# Redesigning a minibinder for an HTH hxlR-type protein

The target was an HTH hxlR-type domain-containing protein from Actinomycetes.

Target sequence: MTSPRTTPPRTRWDHSNEAECRSASRALEVVGQRWAPGVLLALARGAERFTEIAASVTGISARMLTVRLKQLQDAGLVERTVVPTTPVSVRYGLSPRGADLVVALQPIADYVQRWDDDAAAPD

Starting binder sequence: SAEELLREFARIFREDEEEDPAVWITALEVFFDQPDRDDGLAARLIDRLGRAVGGDPEAREALREAYRLQRAYPGTSPEVLRALRRALRRRR

In silico complex, binder last:
Amino acid sequence: MTSPRTTPPRTRWDHSNEAECRSASRALEVVGQRWAPGVLLALARGAERFTEIAASVTGISARMLTVRLKQLQDAGLVERTVVPTTPVSVRYGLSPRGADLVVALQPIADYVQRWDDDAAAPD
Amino acid sequence: SAEELLREFARIFREDEEEDPAVWITALEVFFDQPDRDDGLAARLIDRLGRAVGGDPEAREALREAYRLQRAYPGTSPEVLRALRRALRRRR
């Protein structure tokens, strides 16, 4: 067999252990919740207010956005800050961990772009 | 838009009395962030939050913080302040 063409590329996963696999699975479960990537990306692009995030994530209901923001806060990816202005307002932002996660999502977006024309061509 | 969100929250409040306190707290955040907010609707949201707070320490802390901040803000209507006081008393 011709090794380079028919063999999948070697990755870190070739030598991963059970703990690493579980950690990767947990991260994907958080990011894989419906609307979660959209909310993270809205924050990365500068949305701070609940209304701004809702406008940026097309189709999300107020109830679902509330749930996702709470879940992302609990996961340490999003920070909620009360700003003591007049009037008082609430701001949402990425934590350092959340910002790092958004950067880590870029290869997935690149993967989708590489294969997107195949999805558009059939039938 | 802010108007679509406020209509959605108004619908939820009219139809569902057992919502997660996080939904009520978020609705208050949205209402207080609006320059022309409807203080009557805000007072109704606060009353519902007071019923839902129960033993949820995060919701109770948020309610107490809202009262402290709104009491300090000179534009806050008496109706909102009365609703916050009622909701805080329900803890006891």

All structures and binding outcomes here were computed, not measured.

## Trial 1: E8F, D16E and R37K

Glu8, in the binder's helix 1, lay against target Ser61 and Ala62 and hydrogen-bonded to the Ala62 backbone. In the binder's loops, Asp16 had no lasting contact and Arg37 grazed target Pro87.

On this prediction, the substitutions would make binding weaker, so the starting design remained the current lead. The variant could not be placed reliably on the target, leaving the cause open.

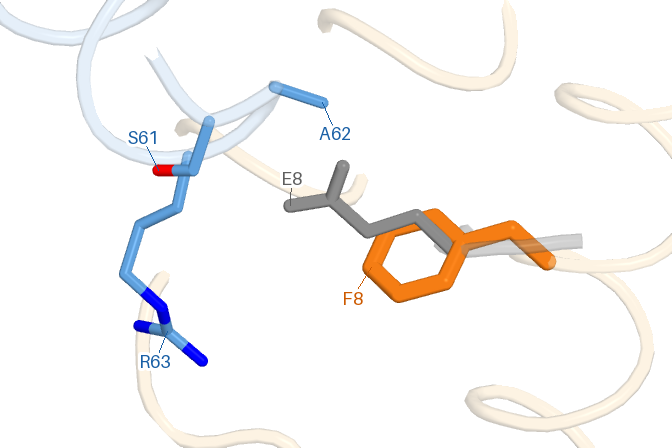
E8F beside target Ser61, Ala62 and Arg63, with the old side chain gray, the new one orange and target residues blue. Each close-up shows one of several predicted models, with close polar atoms joined by dashes; the description keeps to bonds found in a majority of the models.

## Trial 2: E19D and A22I

The binder's loop residue Glu19 formed a salt bridge with target Arg63, while Ala22 in helix 2 brushed target Thr66.

Predicted binding strength seemed about level with the current lead, which stayed. Ile22 settled against Thr66, but the shorter Asp19 lost the bridge, and binder Glu29 lost its hydrogen bond to target Tyr92. Gains and losses may have cancelled.

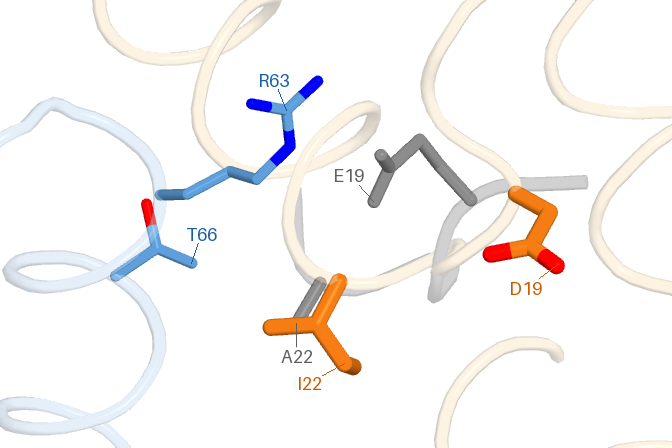
A22I and E19D with target Arg63 and Thr66.

## Trial 3: L5S and F32L

Binder Leu5, in helix 1, rested on target Phe50, Thr51, Ala54 and Ala62. Phe32 in helix 2 skimmed target Pro87 and Val88.

After these substitutions, the computed affinity was higher, and both were kept. Ser5 and Leu32 made only glancing contact, but binder Ala2 now met target Thr51, binder Asp33 met target Ser89, and binder Glu8 hydrogen-bonded to the target's Arg63 backbone. The smaller side chains may have let the binder reseat itself.

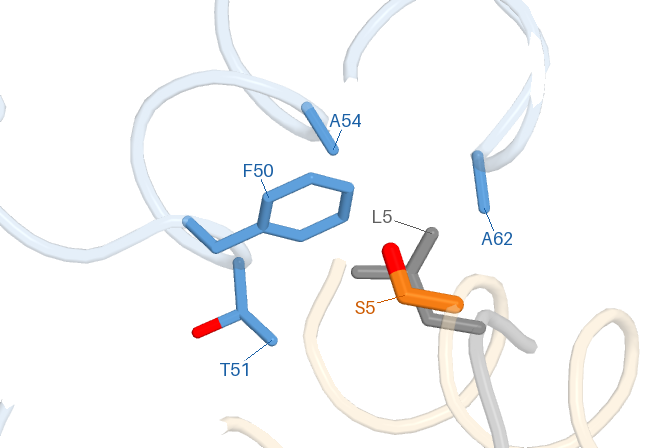
L5S with target Phe50, Thr51, Ala54 and Ala62.

## Trial 4: D33N and E58Y

Binder Asp33, in helix 2, formed a salt bridge with target Arg49 and touched Ser89. Glu58 in the binder's helix 4 paired with target Lys70.

Carrying both substitutions, the design was predicted to bind far more weakly than the current lead and was dropped. No dependable bound arrangement emerged. Removing negative charges opposite positive target residues was a plausible cause.

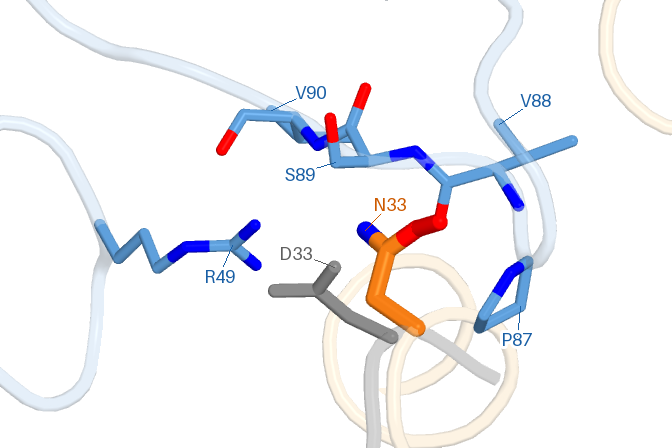
D33N with target Arg49 and Pro87 through Val90.

## Trial 5: A2T

Ala2, early in the binder's helix 1, sat against target Thr51.

Were the binder to take on A2T, the expected result would be essentially no change in binding, so alanine stayed. Thr2 kept the contact and added a hydrogen bond to Thr51, which perhaps only replaced bonds to water.

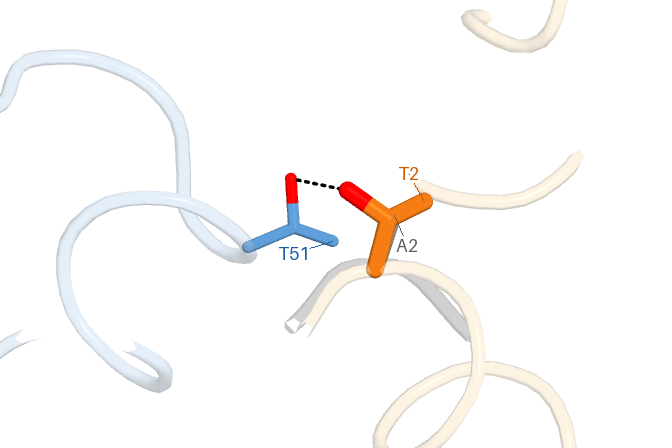
A2T beside target Thr51.

## Trial 6: T26Q and D33E

In the binder's helix 2, Thr26 touched target Phe50 and Thr66, while Asp33 still engaged target Arg49 and Ser89.

On this prediction, the pair would make binding stronger, and it joined the current lead. Gln26 preserved the packing and hydrogen-bonded to target Tyr92. Glu33 stayed against Ser89 but traded the Arg49 bridge for a hydrogen bond to the target's Val90 backbone. Longer polar side chains seemed to reach the target's strands better, though either could have supplied the gain.

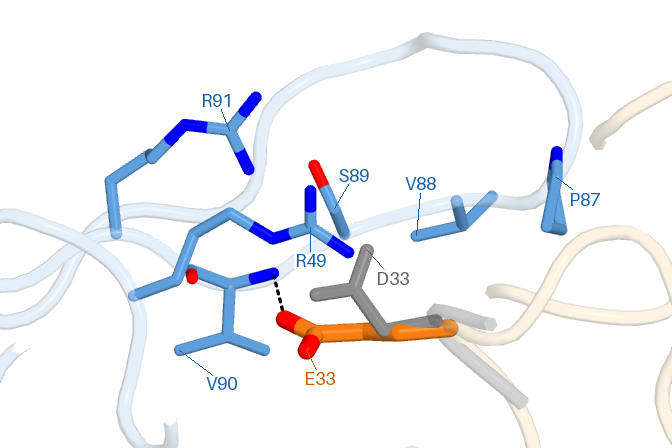
D33E with target Arg49 and Pro87 through Arg91.

## Trial 7: E17K, E29K and R37Y

Binder Glu29, in helix 2, formed a salt bridge with target Arg80 and leaned on Val90. The binder's loop residues Glu17 and Arg37 grazed target Arg63 and Pro87, respectively.

Modelled binding strength seemed far lower than for the current lead, which was retained. The variant had no trustworthy placement, but lysines introduced near target arginines may have been repelled.

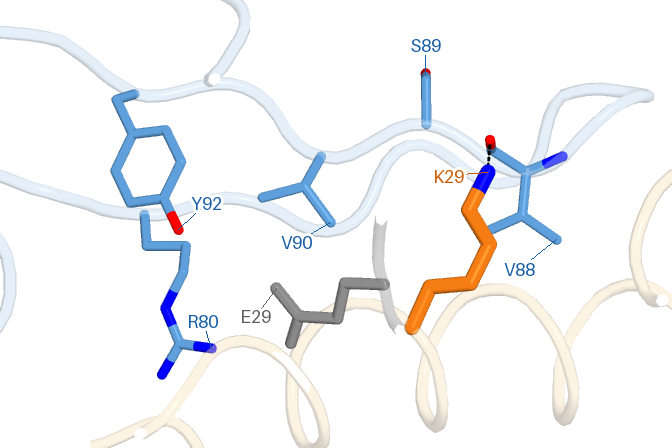
E29K with target residues including Arg80, Val90 and Tyr92.

## Trial 8: E29F

Binder Glu29, still contacting target Arg80 and Val90, now changed alone.

After E29F, the predicted affinity was higher, and the substitution was carried forward. Phe29 gave up the salt bridge but stayed against Val90, while binder Glu65 and Leu69 gained contacts with target Val82 and Pro84, respectively. An uncharged ring probably suited this partly hydrophobic surface and helped helix 4 settle.

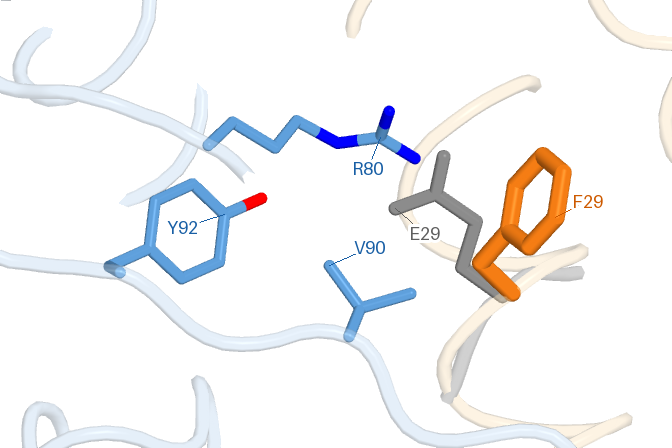
E29F with target Arg80, Val90 and Tyr92.

## Trial 9: S5V, I12L and F31T

In the binder's helix 1, Ser5 lightly touched target Phe50, Ala54 and Ala62, and Ile12 brushed target Arg63. Phe31 in helix 2 had no stable target contact.

Carrying these substitutions, the design was expected to bind more strongly and became the current lead. Val5 nestled against target Phe50 and Thr51, whereas Leu12 and Thr31 made no lasting contact. Valine's compact hydrophobic side chain was the likeliest contributor, although it was not tested alone.

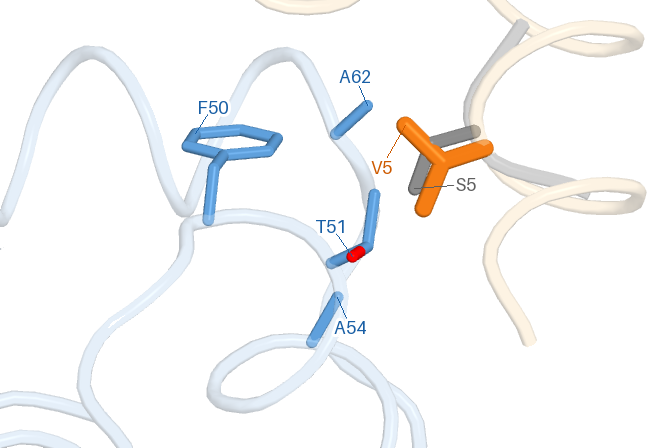
S5V with target Phe50, Thr51, Ala54 and Ala62.

## Trial 10: E8W and Q26F

Binder Glu8 touched target Ser61 and Ala62, bonding to the latter's backbone. Binder Gln26 lay on target Phe50 and Thr66 and bonded to Tyr92.

Were the binder to take on both, the predicted result would be a large loss of binding, so neither was kept. The complex could not be modelled with confidence. The bulky rings may have crowded the interface while sacrificing those hydrogen bonds.

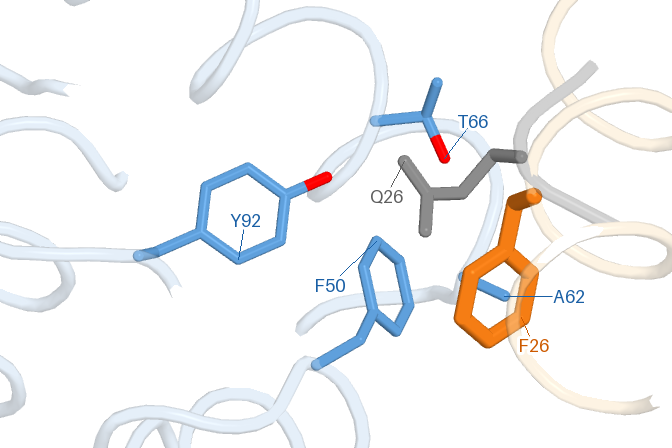
Q26F with target Phe50, Ala62, Thr66 and Tyr92.

## Trial 11: E8A and R37L

Binder Glu8 still held the target's Ala62 backbone, while binder Arg37 by now had no persistent target contact.

On this prediction, the substitutions would make binding far weaker, and the current lead stood. Ala8 only grazed Ala62, Leu37 remained uninvolved, and binder Glu65 lost a salt bridge with target Arg80. Since alanine adds no bulk, losing Glu8's hydrogen bond and packing looked the likeliest cause.

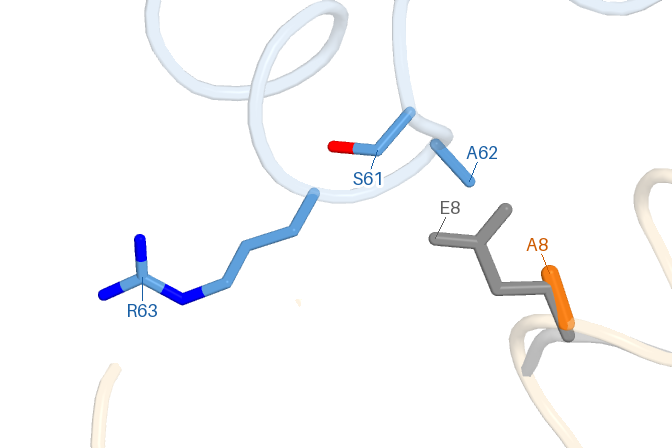
E8A with target Ser61, Ala62 and Arg63.

## Trial 12: E8F, E65M and L69M

Alongside Glu8, the partner of target Ser61 and Ala62, two residues changed in the binder's helix 4. Glu65 had bridged to target Arg80 and touched Val82, and Leu69 had covered target Val82, Pro84 and Val88.

Computed binding strength seemed far below that of the current lead, so the variant was discarded. Met69 kept leucine's contacts and Met65 kept Val82 without the bridge. Phe8 touched Ala62 with no hydrogen bond, and target Arg63 switched salt-bridge partners from binder Glu18 to Glu19. Packing apparently could not replace the lost polar interactions.

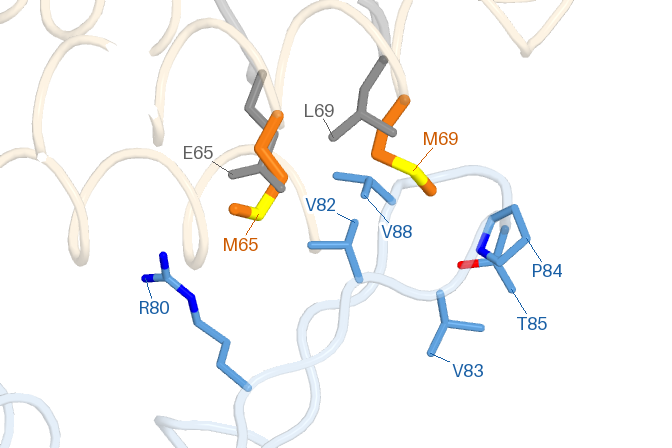
L69M and E65M with target residues including Arg80, Val82, Pro84 and Val88.

## Trial 13: R89A

Arg89, in the binder's helix 5, made no sustained contact with the target.

After R89A, the modelled affinity was about the same, and the current lead was unchanged. Ala89 was equally uninvolved, as would be expected away from the interface.

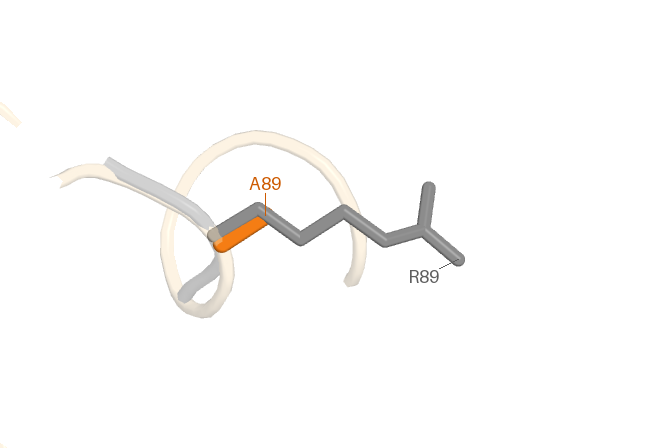
R89A, with no target residue near enough to draw.

## Trial 14: F9Y

Binder Phe9, in helix 1, pressed against target Phe50 and Ala62.

Carrying F9Y, the design was predicted to be a weaker binder, so phenylalanine stayed. Tyr9 retained Ala62 but lost Phe50, suggesting that the added hydroxyl fitted poorly into this hydrophobic patch.

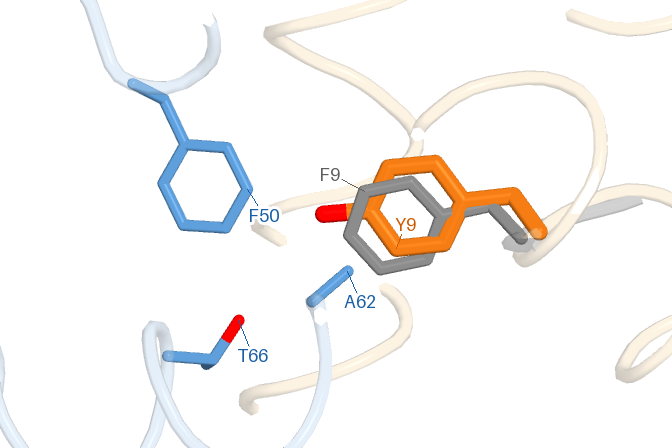
F9Y with target Phe50, Ala62 and Thr66.

## Trial 15: S1Q, E8Y and E58R

The binder's terminal Ser1 skimmed target Ala55, its Glu8 bonded to the target's Ala62 backbone, and its Glu58 paired with target Lys70.

Were the binder to take on all three, the expected result would be a large loss of binding, and none was adopted. Gln1 merely brushed target Thr51 and Ala55, Tyr8 touched Ala62 without the hydrogen bond, and Arg58 brought positive charge up against Lys70. Both repulsion and the missing bond could have contributed.

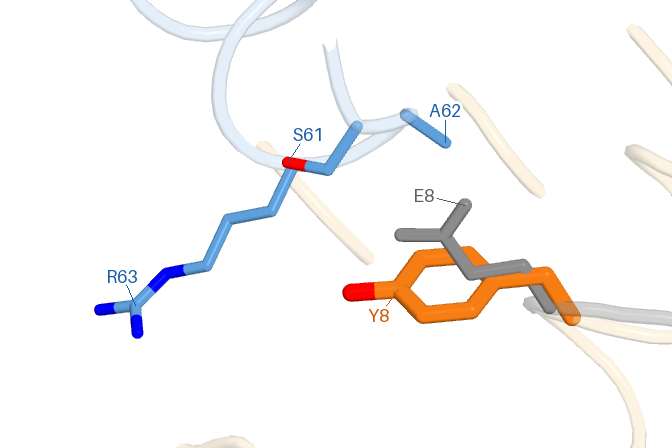
E8Y with target Ser61, Ala62 and Arg63.

## Trial 16: F9D and E65Q

Binder Phe9 rested on target Phe50 and Ala62, while binder Glu65 engaged target Arg80 and Val82.

Predicted binding strength seemed far lower than for the current lead, which remained. Asp9 scarcely reached Ala62, and Gln65 kept Val82 but lost the salt bridge. Binder Glu8 also let go of target Ser61 and Ala62, so replacing the neighbouring ring with a charge may have unsettled helix 1.

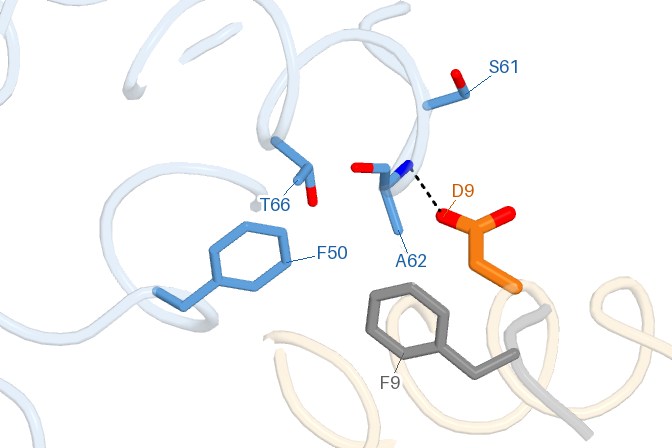
F9D with target Phe50, Ser61, Ala62 and Thr66.

## The final design and what this target wants

The best design came from trial 9 and was predicted to bind far better than the start, with a confidently modelled interface. Its net substitutions were L5V, I12L, T26Q, E29F, F31T, F32L and D33E.

Final binder sequence: SAEEVLREFARLFREDEEEDPAVWIQALFVTLEQPDRDDGLAARLIDRLGRAVGGDPEAREALREAYRLQRAYPGTSPEVLRALRRALRRRR

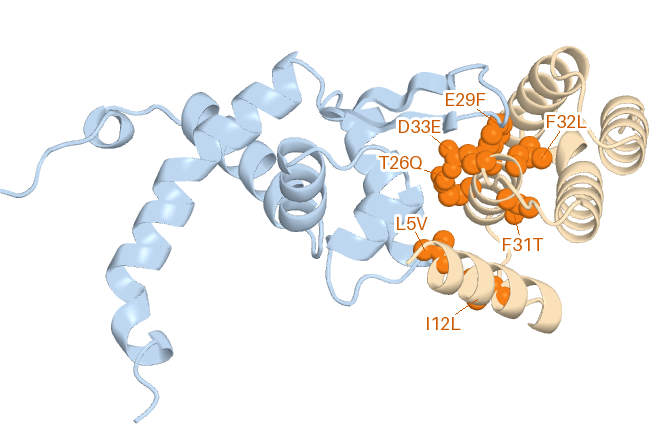
The final complex, with the target pale blue, the binder pale orange and side chains that differ from the start as orange spheres.

The predictions favored hydrophobic cover for target Phe50, supplied by binder Val5, Phe9 and Val30, and for the target's strands, with binder Phe29 on Val90 and binder Leu69 around Val82. Single substitutions directly supported phenylalanine at positions 9 and 29.

They also favored polar side chains long enough to reach their partners: binder Glu8 to the target's Ala62 backbone, Gln26 to target Tyr92, and Glu33 to the target's Val90 backbone. Binder Glu18, Glu58 and Glu65 matched the positive charges of target Arg63, Lys70 and Arg80, respectively. These preferences were less certain, resting on modelled contacts and combined substitutions.

The predictions argued against tyrosine or aspartate at binder position 9, positive charges facing the target's basic residues, and replacing Glu8. Every variant lacking that glutamate fared worse, although each also carried other substitutions.